A minibinder for a Bacillaceae starvation-inducible DNA-binding protein

A helical lysine stands out at this site on the target, a starvation-inducible DNA-binding protein from Bacillaceae. Other basic residues follow it along the helix, and a neighbouring loop offers a patch of nonpolar side chains.

Target sequence: MSYKVSPQSIGFNPAEAERAARAMNQYLANLQVLFIKFHNVHWNVIGMSFFDIHEKTQGLYEHVAVEIDLIAERIKMIGFYPVGSLKEALKLATIKELPSNVDLNGPTVASIVVKDLRKLIAQLREISQNVDSTYTGGFIEDALSYYEKQHWLFSAYLTKE

Starting binder, 80 residues: GDDDDDGDDDDERARLRRQARSARVASEYMMEDLDDDDKKSYRGDIKAIRKLLKTGDLADMREAVRLFEELLEEIFRRTQ

Backbone model:
Amino acid sequence: MSYKVSPQSIGFNPAEAERAARAMNQYLANLQVLFIKFHNVHWNVIGMSFFDIHEKTQGLYEHVAVEIDLIAERIKMIGFYPVGSLKEALKLATIKELPSNVDLNGPTVASIVVKDLRKLIAQLREISQNVDSTYTGGFIEDALSYYEKQHWLFSAYLTKE
Amino acid sequence: GDDDDDGDDDDERARLRRQARSARVASEYMMEDLDDDDKKSYRGDIKAIRKLLKTGDLADMREAVRLFEELLEEIFRRTQ
Repeated sequence: MSYKVSPQSIGFNPAEAERAARAMNQYLANLQVLFIKFHNVHWNVIGMSFFDIHEKTQGLYEHVAVEIDLIAERIKMIGFYPVGSLKEALKLATIKELPSNVDLNGPTVASIVVKDLRKLIAQLREISQNVDSTYTGGFIEDALSYYEKQHWLFSAYLTKE
Repeated sequence: GDDDDDGDDDDERARLRRQARSARVASEYMMEDLDDDDKKSYRGDIKAIRKLLKTGDLADMREAVRLFEELLEEIFRRTQ
């Protein structure tokens, strides 16, 4: 006979933990889509802003990779399975992919990034409002700070002189 | 010096097509979360601009790129 570790063993309410896991899994799925999408635009950006956008989109997908692992492990800690396949991620994610065979200029890439950052920020704020921080474990403030900074930076790039 | 006009025009056409495709892909991405009525209207605009681009005339193609970039800016602002 083996024991199954459960959220109740350390004081989590199972229904609240399940609700939290569902919200975090949708966020995780969006990060998994963005990991690939930010690589796509990193490779396919063209034009005078190439070096800046190439560098900044690398920063984005490197940060996303760190968050993917942090969120997946938090879902495990509260007793649930994180999204771990591309098929499941695409089914659950609300952030859409791009075609992978298109060269994109810097302002186009920045516009796409700004839209995706807005979706992540809104999603994180919704999780913060509807899920107790006991279940999220404190990641939301750090994630918001990062994406709000990136939103500012890419928005400034798009501002016309 | 007319010998280089066709080569320069073809280089410009290629550049304009790349610019237009970039703006179109971004516009289609930006409008995905809009209401169905708005999406239908913007798809009509995209179709009209693509028709202008496909004439192959440089003046038309330059105008098509300008219109695509304006469309992208409009959709972007409305989704902020």

The lysine is target K115, and the binder meets the surface around it with helix 1, the following loop and helix 3. All structures and effects on binding described here are computed predictions, not laboratory measurements. Each variant is made from and compared with the incumbent, the best design so far.

Variant 1. The substitution is A to S at position 26, where the binder's helix 1 rests against target T108 and I112. The variant ranks far worse. Serine keeps only the T108 contact, which suggests that a hydroxyl is poorly accommodated in this close, partly nonpolar spot.

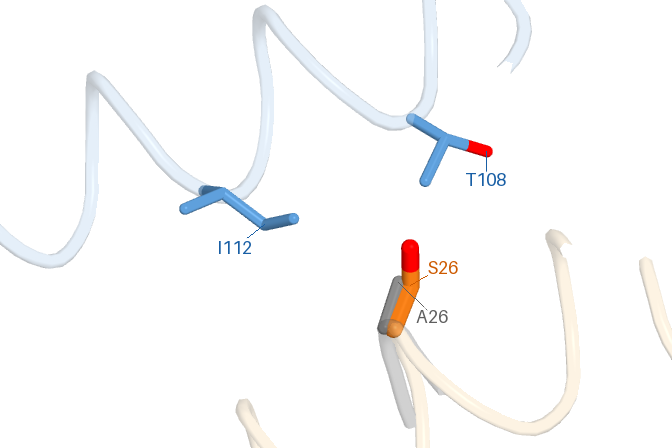
A to S at position 26 near target T108 and I112, with the old side chain gray, the new one orange and target residues blue. Here and below, any dashes link polar atoms that lie close in one sampled model; the description keeps to bonds found in a majority of the models.

Variant 2. T to S at position 79 alters a helix 3 residue whose backbone hydrogen-bonds to target R118. The ranking hardly moves, and the incumbent stays. The bond persists, as is reasonable for a main-chain interaction.

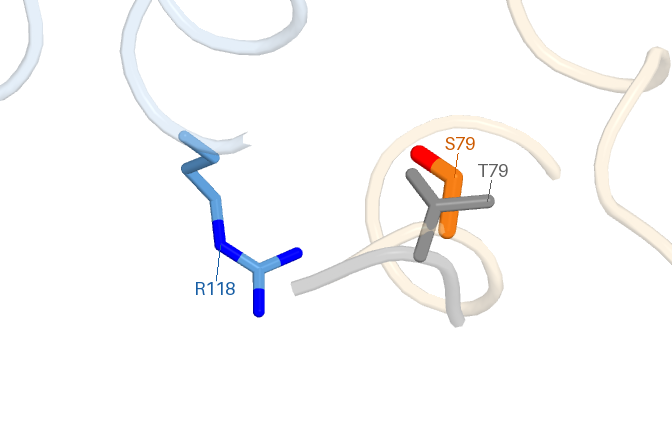
T to S at position 79, with target R118.

Variant 3. A to I at position 26 accompanies F to Q at position 76. The alanine touches target T108 and I112, while the phenylalanine, in helix 3, lies against S111, V114 and L158. The pair ranks worse. Isoleucine meets target V102, L104 and T108, and glutamine hydrogen-bonds to T108 but leaves V114 and L158. Crowding, lost nonpolar contact or both may be responsible.

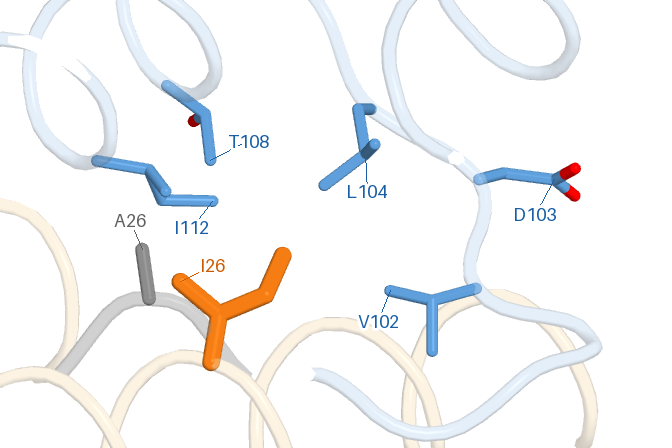
A to I at position 26, with target V102, L104, T108 and I112.

Variant 4. E to T at position 32 in helix 1 comes with L to H at position 72 in helix 3. The old residues only graze target K115 and T108, respectively. The combination is predicted to stabilize the complex and becomes the incumbent. Threonine contacts target K96, and histidine hydrogen-bonds to S111. Either new contact could explain the gain.

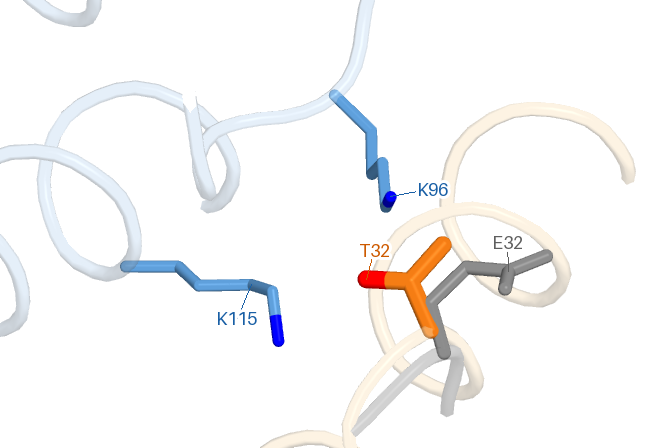
E to T at position 32, with target K96 and K115.

Variant 5. A to S at position 26 is paired with D to S at position 33. The alanine now touches target T108, and the loop aspartate forms salt bridges with K115 and K119. The changes are expected to reduce affinity sharply. Binder S26 touches T108 and I112, S33 offers only a hydrogen bond to K115, and the contacts gained in variant 4 disappear. Lost charge pairing may contribute, although S26 already ranks poorly alone.

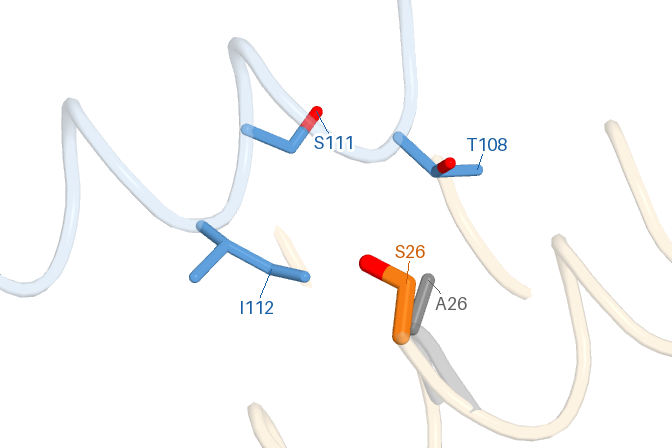
A to S at position 26, with target T108, S111 and I112.

Variant 6. R to K at position 21 replaces a helix 1 arginine that leans on target V102. Predicted stability is essentially unchanged, so arginine stays. Lysine makes the same contact, which apparently needs no guanidinium group.

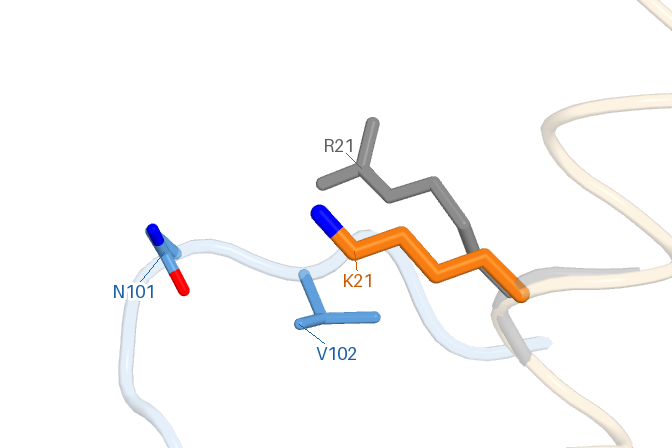
R to K at position 21, with target N101 and V102.

Variant 7. R to Y at position 21 exchanges the same arginine, beside target V102, for an aromatic residue. The variant ranks level with the incumbent and is not retained. Tyrosine also touches V102, while nearby hydrogen bonds rearrange. The position seems tolerant of quite different side chains.

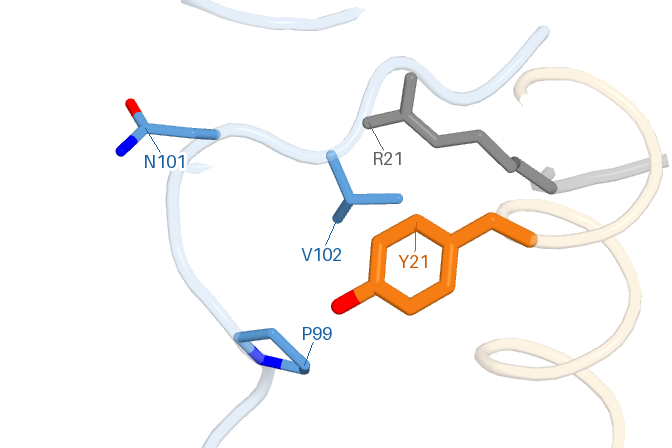
R to Y at position 21, with target P99, N101 and V102.

Variant 8. T to D at position 79 places an acid where threonine engages target R118 only through its backbone. This is expected to enhance affinity, and the variant becomes the incumbent. Aspartate preserves that bond, lies against target K115 and forms salt bridges with both K115 and R118. Since serine brings no gain here, complementary charge is the likely cause.

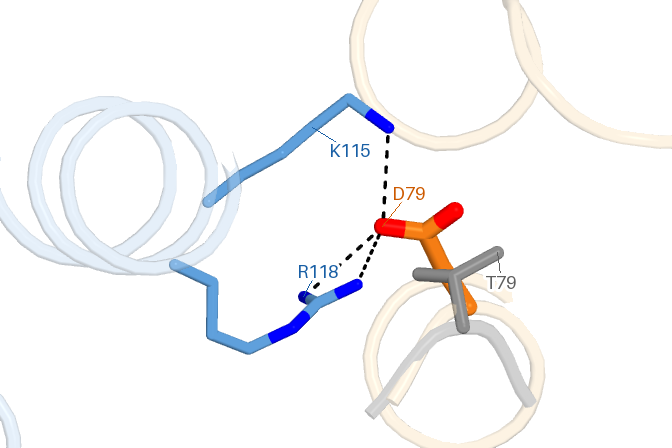
T to D at position 79, with target K115 and R118.

Variant 9. Helix 1 receives S to N at position 22 and V to I at position 25. The serine hydrogen-bonds to target N105 and T108, and the valine nestles among P99, V102 and L104. The pair is predicted to destabilize the complex greatly. Asparagine turns to target V102 and the D103 backbone, and isoleucine loses L104. The larger side chains may fit poorly against this loop, but their effects cannot be separated.

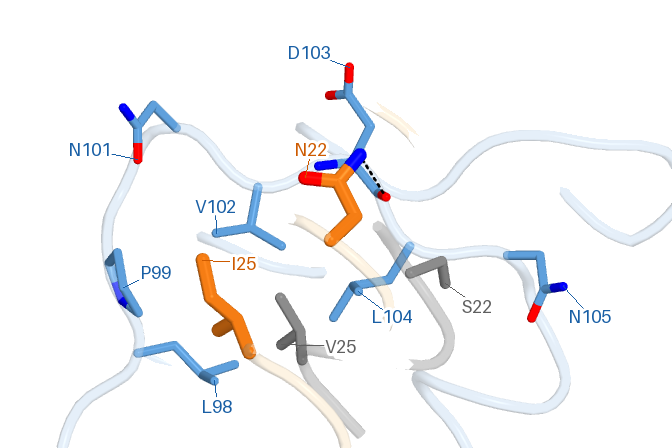
S to N at position 22 and V to I at position 25, with target P99, V102, D103, L104 and N105.

Variant 10. D to S at position 79 replaces the aspartate paired with target K115 and R118. The variant ranks worse. The backbone bond survives without the salt bridges, supporting the inference that the carboxylate supplies the advantage.

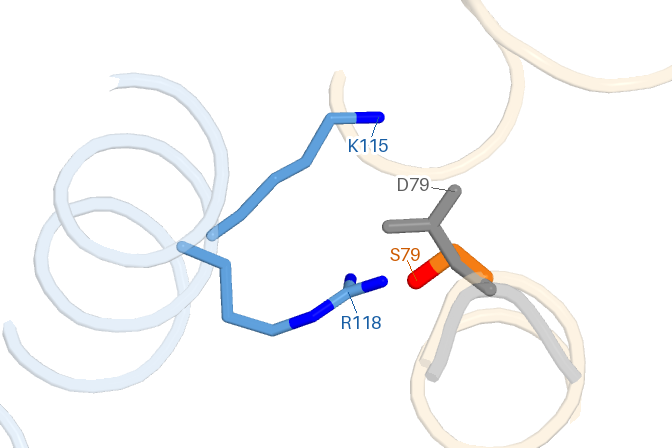
D to S at position 79, with target K115 and R118.

Variant 11. R to F at position 21, beside target V102, joins Y to D at position 29. This helix 1 tyrosine hydrogen-bonds to target K37 and D116 and contacts K96, L98, I112 and K115. A large reduction in affinity is expected. Phenylalanine touches target N101 and V102, and binder S22 loses its bonds to N105 and T108. Aspartate forms salt bridges with K37 and K115 but sits near the negative D116. Given the tolerance of position 21, loss of the ring and charge repulsion are plausible causes.

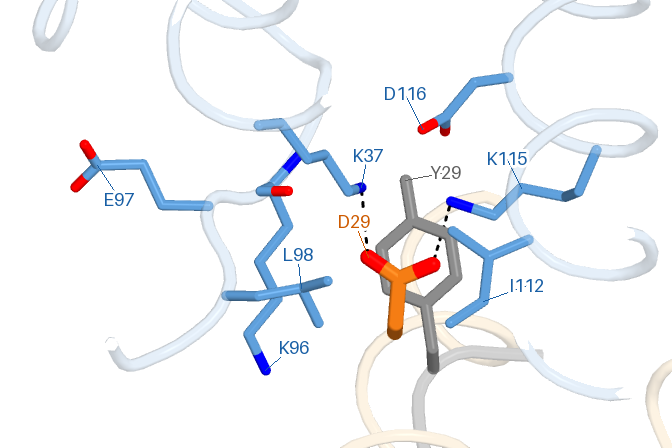
Y to D at position 29, with target K37, K96, L98, I112, K115 and D116.

Variant 12. R to K at position 21 is combined with M to N at position 30. The arginine touches target V102, and the helix 1 methionine spans S111, I112 and K115. The ranking is about the same, and neither substitution is kept. Lysine retains V102, while asparagine trades methionine's contacts for a hydrogen bond to S111. That bond and added contacts elsewhere may offset the loss.

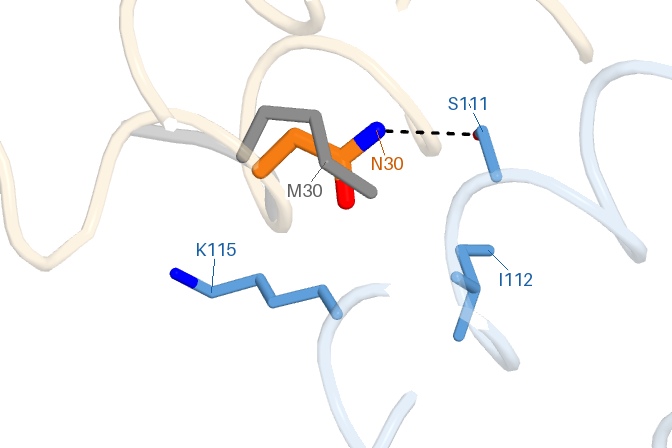
M to N at position 30, with target S111, I112 and K115.

Variant 13. D to N at position 33 puts an amide in place of the carboxylate that pairs with target K115 and K119. The substitution is predicted to destabilize the complex strongly. Only a hydrogen bond to K119 remains. Because the two side chains are nearly the same size, the result points to a need for negative charge.

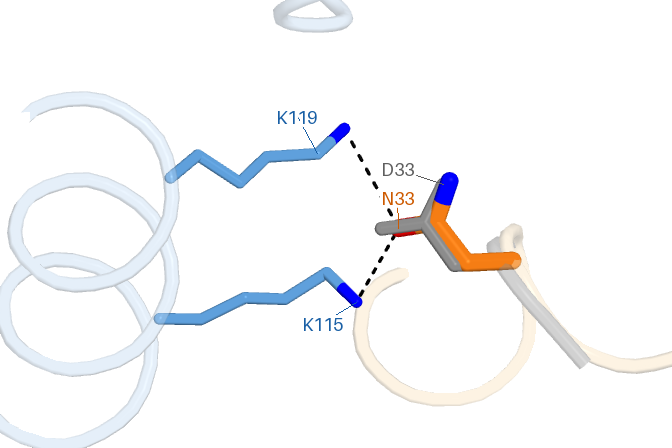
D to N at position 33, with target K115 and K119.

Variant 14. A to V at position 26, against target T108, accompanies Y to F at position 29, where tyrosine hydrogen-bonds to K37 and D116. This variant ranks far worse. Valine still touches T108, and phenylalanine keeps most ring contacts but neither hydrogen bond. Binder S22 also loses its bond to the N105 backbone. The missing hydroxyl, the added bulk or both could account for the decline.

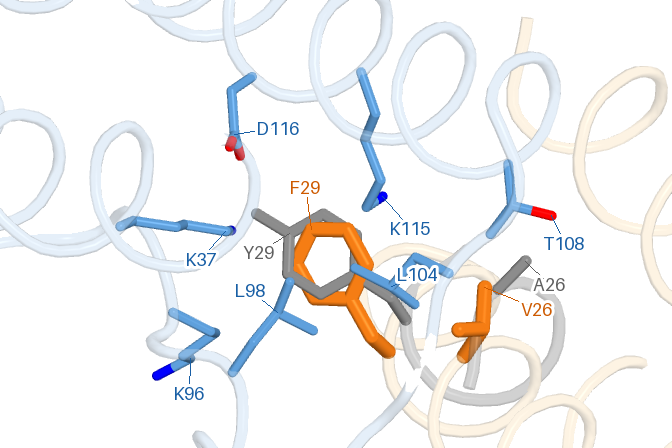
Y to F at position 29 and A to V at position 26, with target K37, L98, T108, K115 and D116.

Variant 15. G to P at position 7 alters a binder loop residue with no lasting target contact. Expected affinity is about the same, and glycine stays. Proline likewise remains clear of the target, which probably explains the indifference.

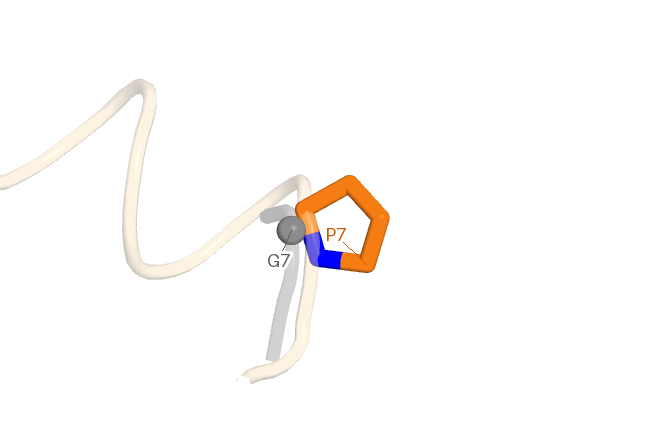
G to P at position 7, with no target residue near enough to draw.

Variant 16. F to Y at position 76 adds a hydroxyl to the ring lying against target S111, V114 and L158. The variant ranks alongside the incumbent, which is retained. Tyrosine has the same partners, suggesting that either ring serves.

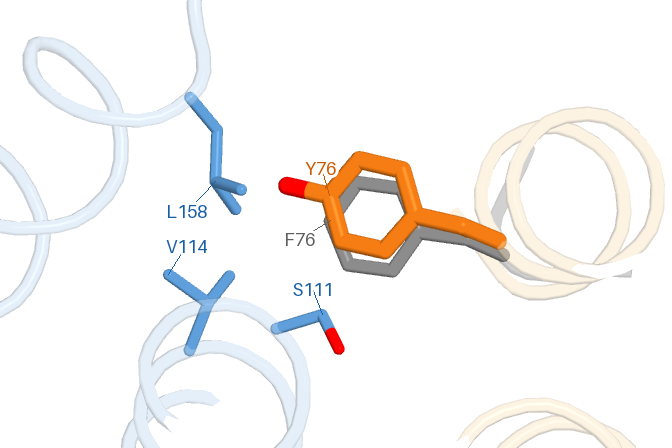
F to Y at position 76, with target S111, V114 and L158.

Variant 17. R to A at position 21 comes with A to Y at position 23, both in helix 1. The arginine contacts target V102, and the alanine just brushes T108. The pair ranks better and becomes the incumbent. Binder A21 scarcely reaches V102, while Y23 and H72 settle against T108 and S22 regains contact with L104. Fuller coverage of T108 may help, though neither substitution is tested alone.

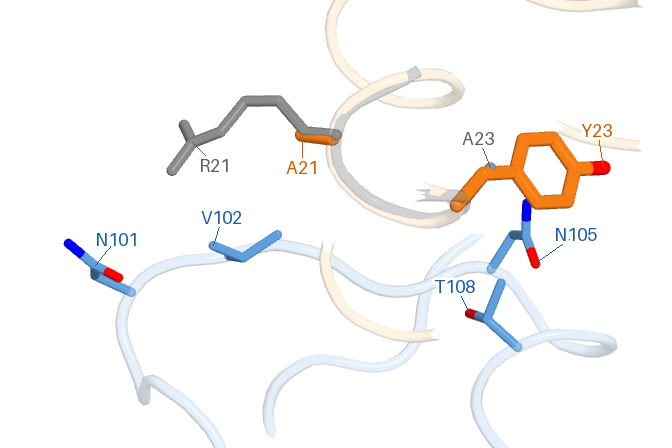
R to A at position 21 and A to Y at position 23, with target N101, V102, N105 and T108.

Variant 17 is the best design overall, ranking far better than the start, with a confidently predicted interface. It carries R to A at position 21, A to Y at position 23, E to T at position 32, L to H at position 72 and T to D at position 79.

Final sequence: GDDDDDGDDDDERARLRRQAASYRVASEYMMTDLDDDDKKSYRGDIKAIRKLLKTGDLADMREAVRLFEELHEEIFRRDQ

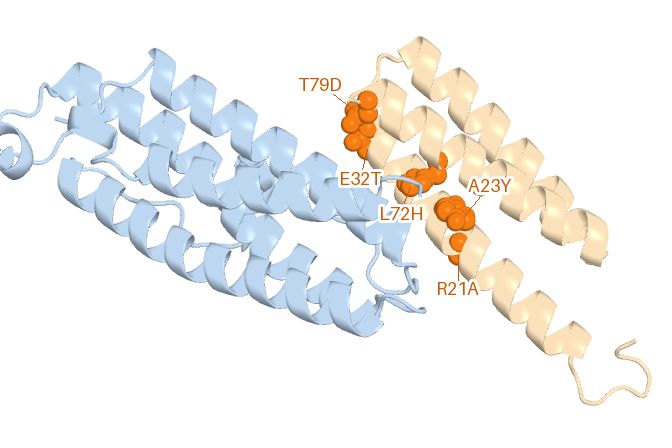
The final complex, with the target pale blue, the binder pale orange and side chains that differ from the start as orange spheres.

The predictions favor a binder that answers the target's basic helix with carboxylates: D33 facing K115 and K119, and D79 facing K115 and R118. Along binder helix 1, they favor alanine at position 26 and, on the evidence of paired substitutions, serine at 22, valine at 25 and a tyrosine at 29 that bonds to target K37 and D116. Either phenylalanine or tyrosine at binder position 76 suits target V114 and L158. Binder T32 with H72, and A21 with Y23, are favored as pairs, while positions 7, 21 and 30 appear permissive.

The predictions disfavor neutral replacements for the two aspartates and serine at position 26. Combinations that enlarge positions 22, 25 or 26, remove the ring at 76, or strip the hydroxyl or ring from position 29 also rank poorly and are best avoided.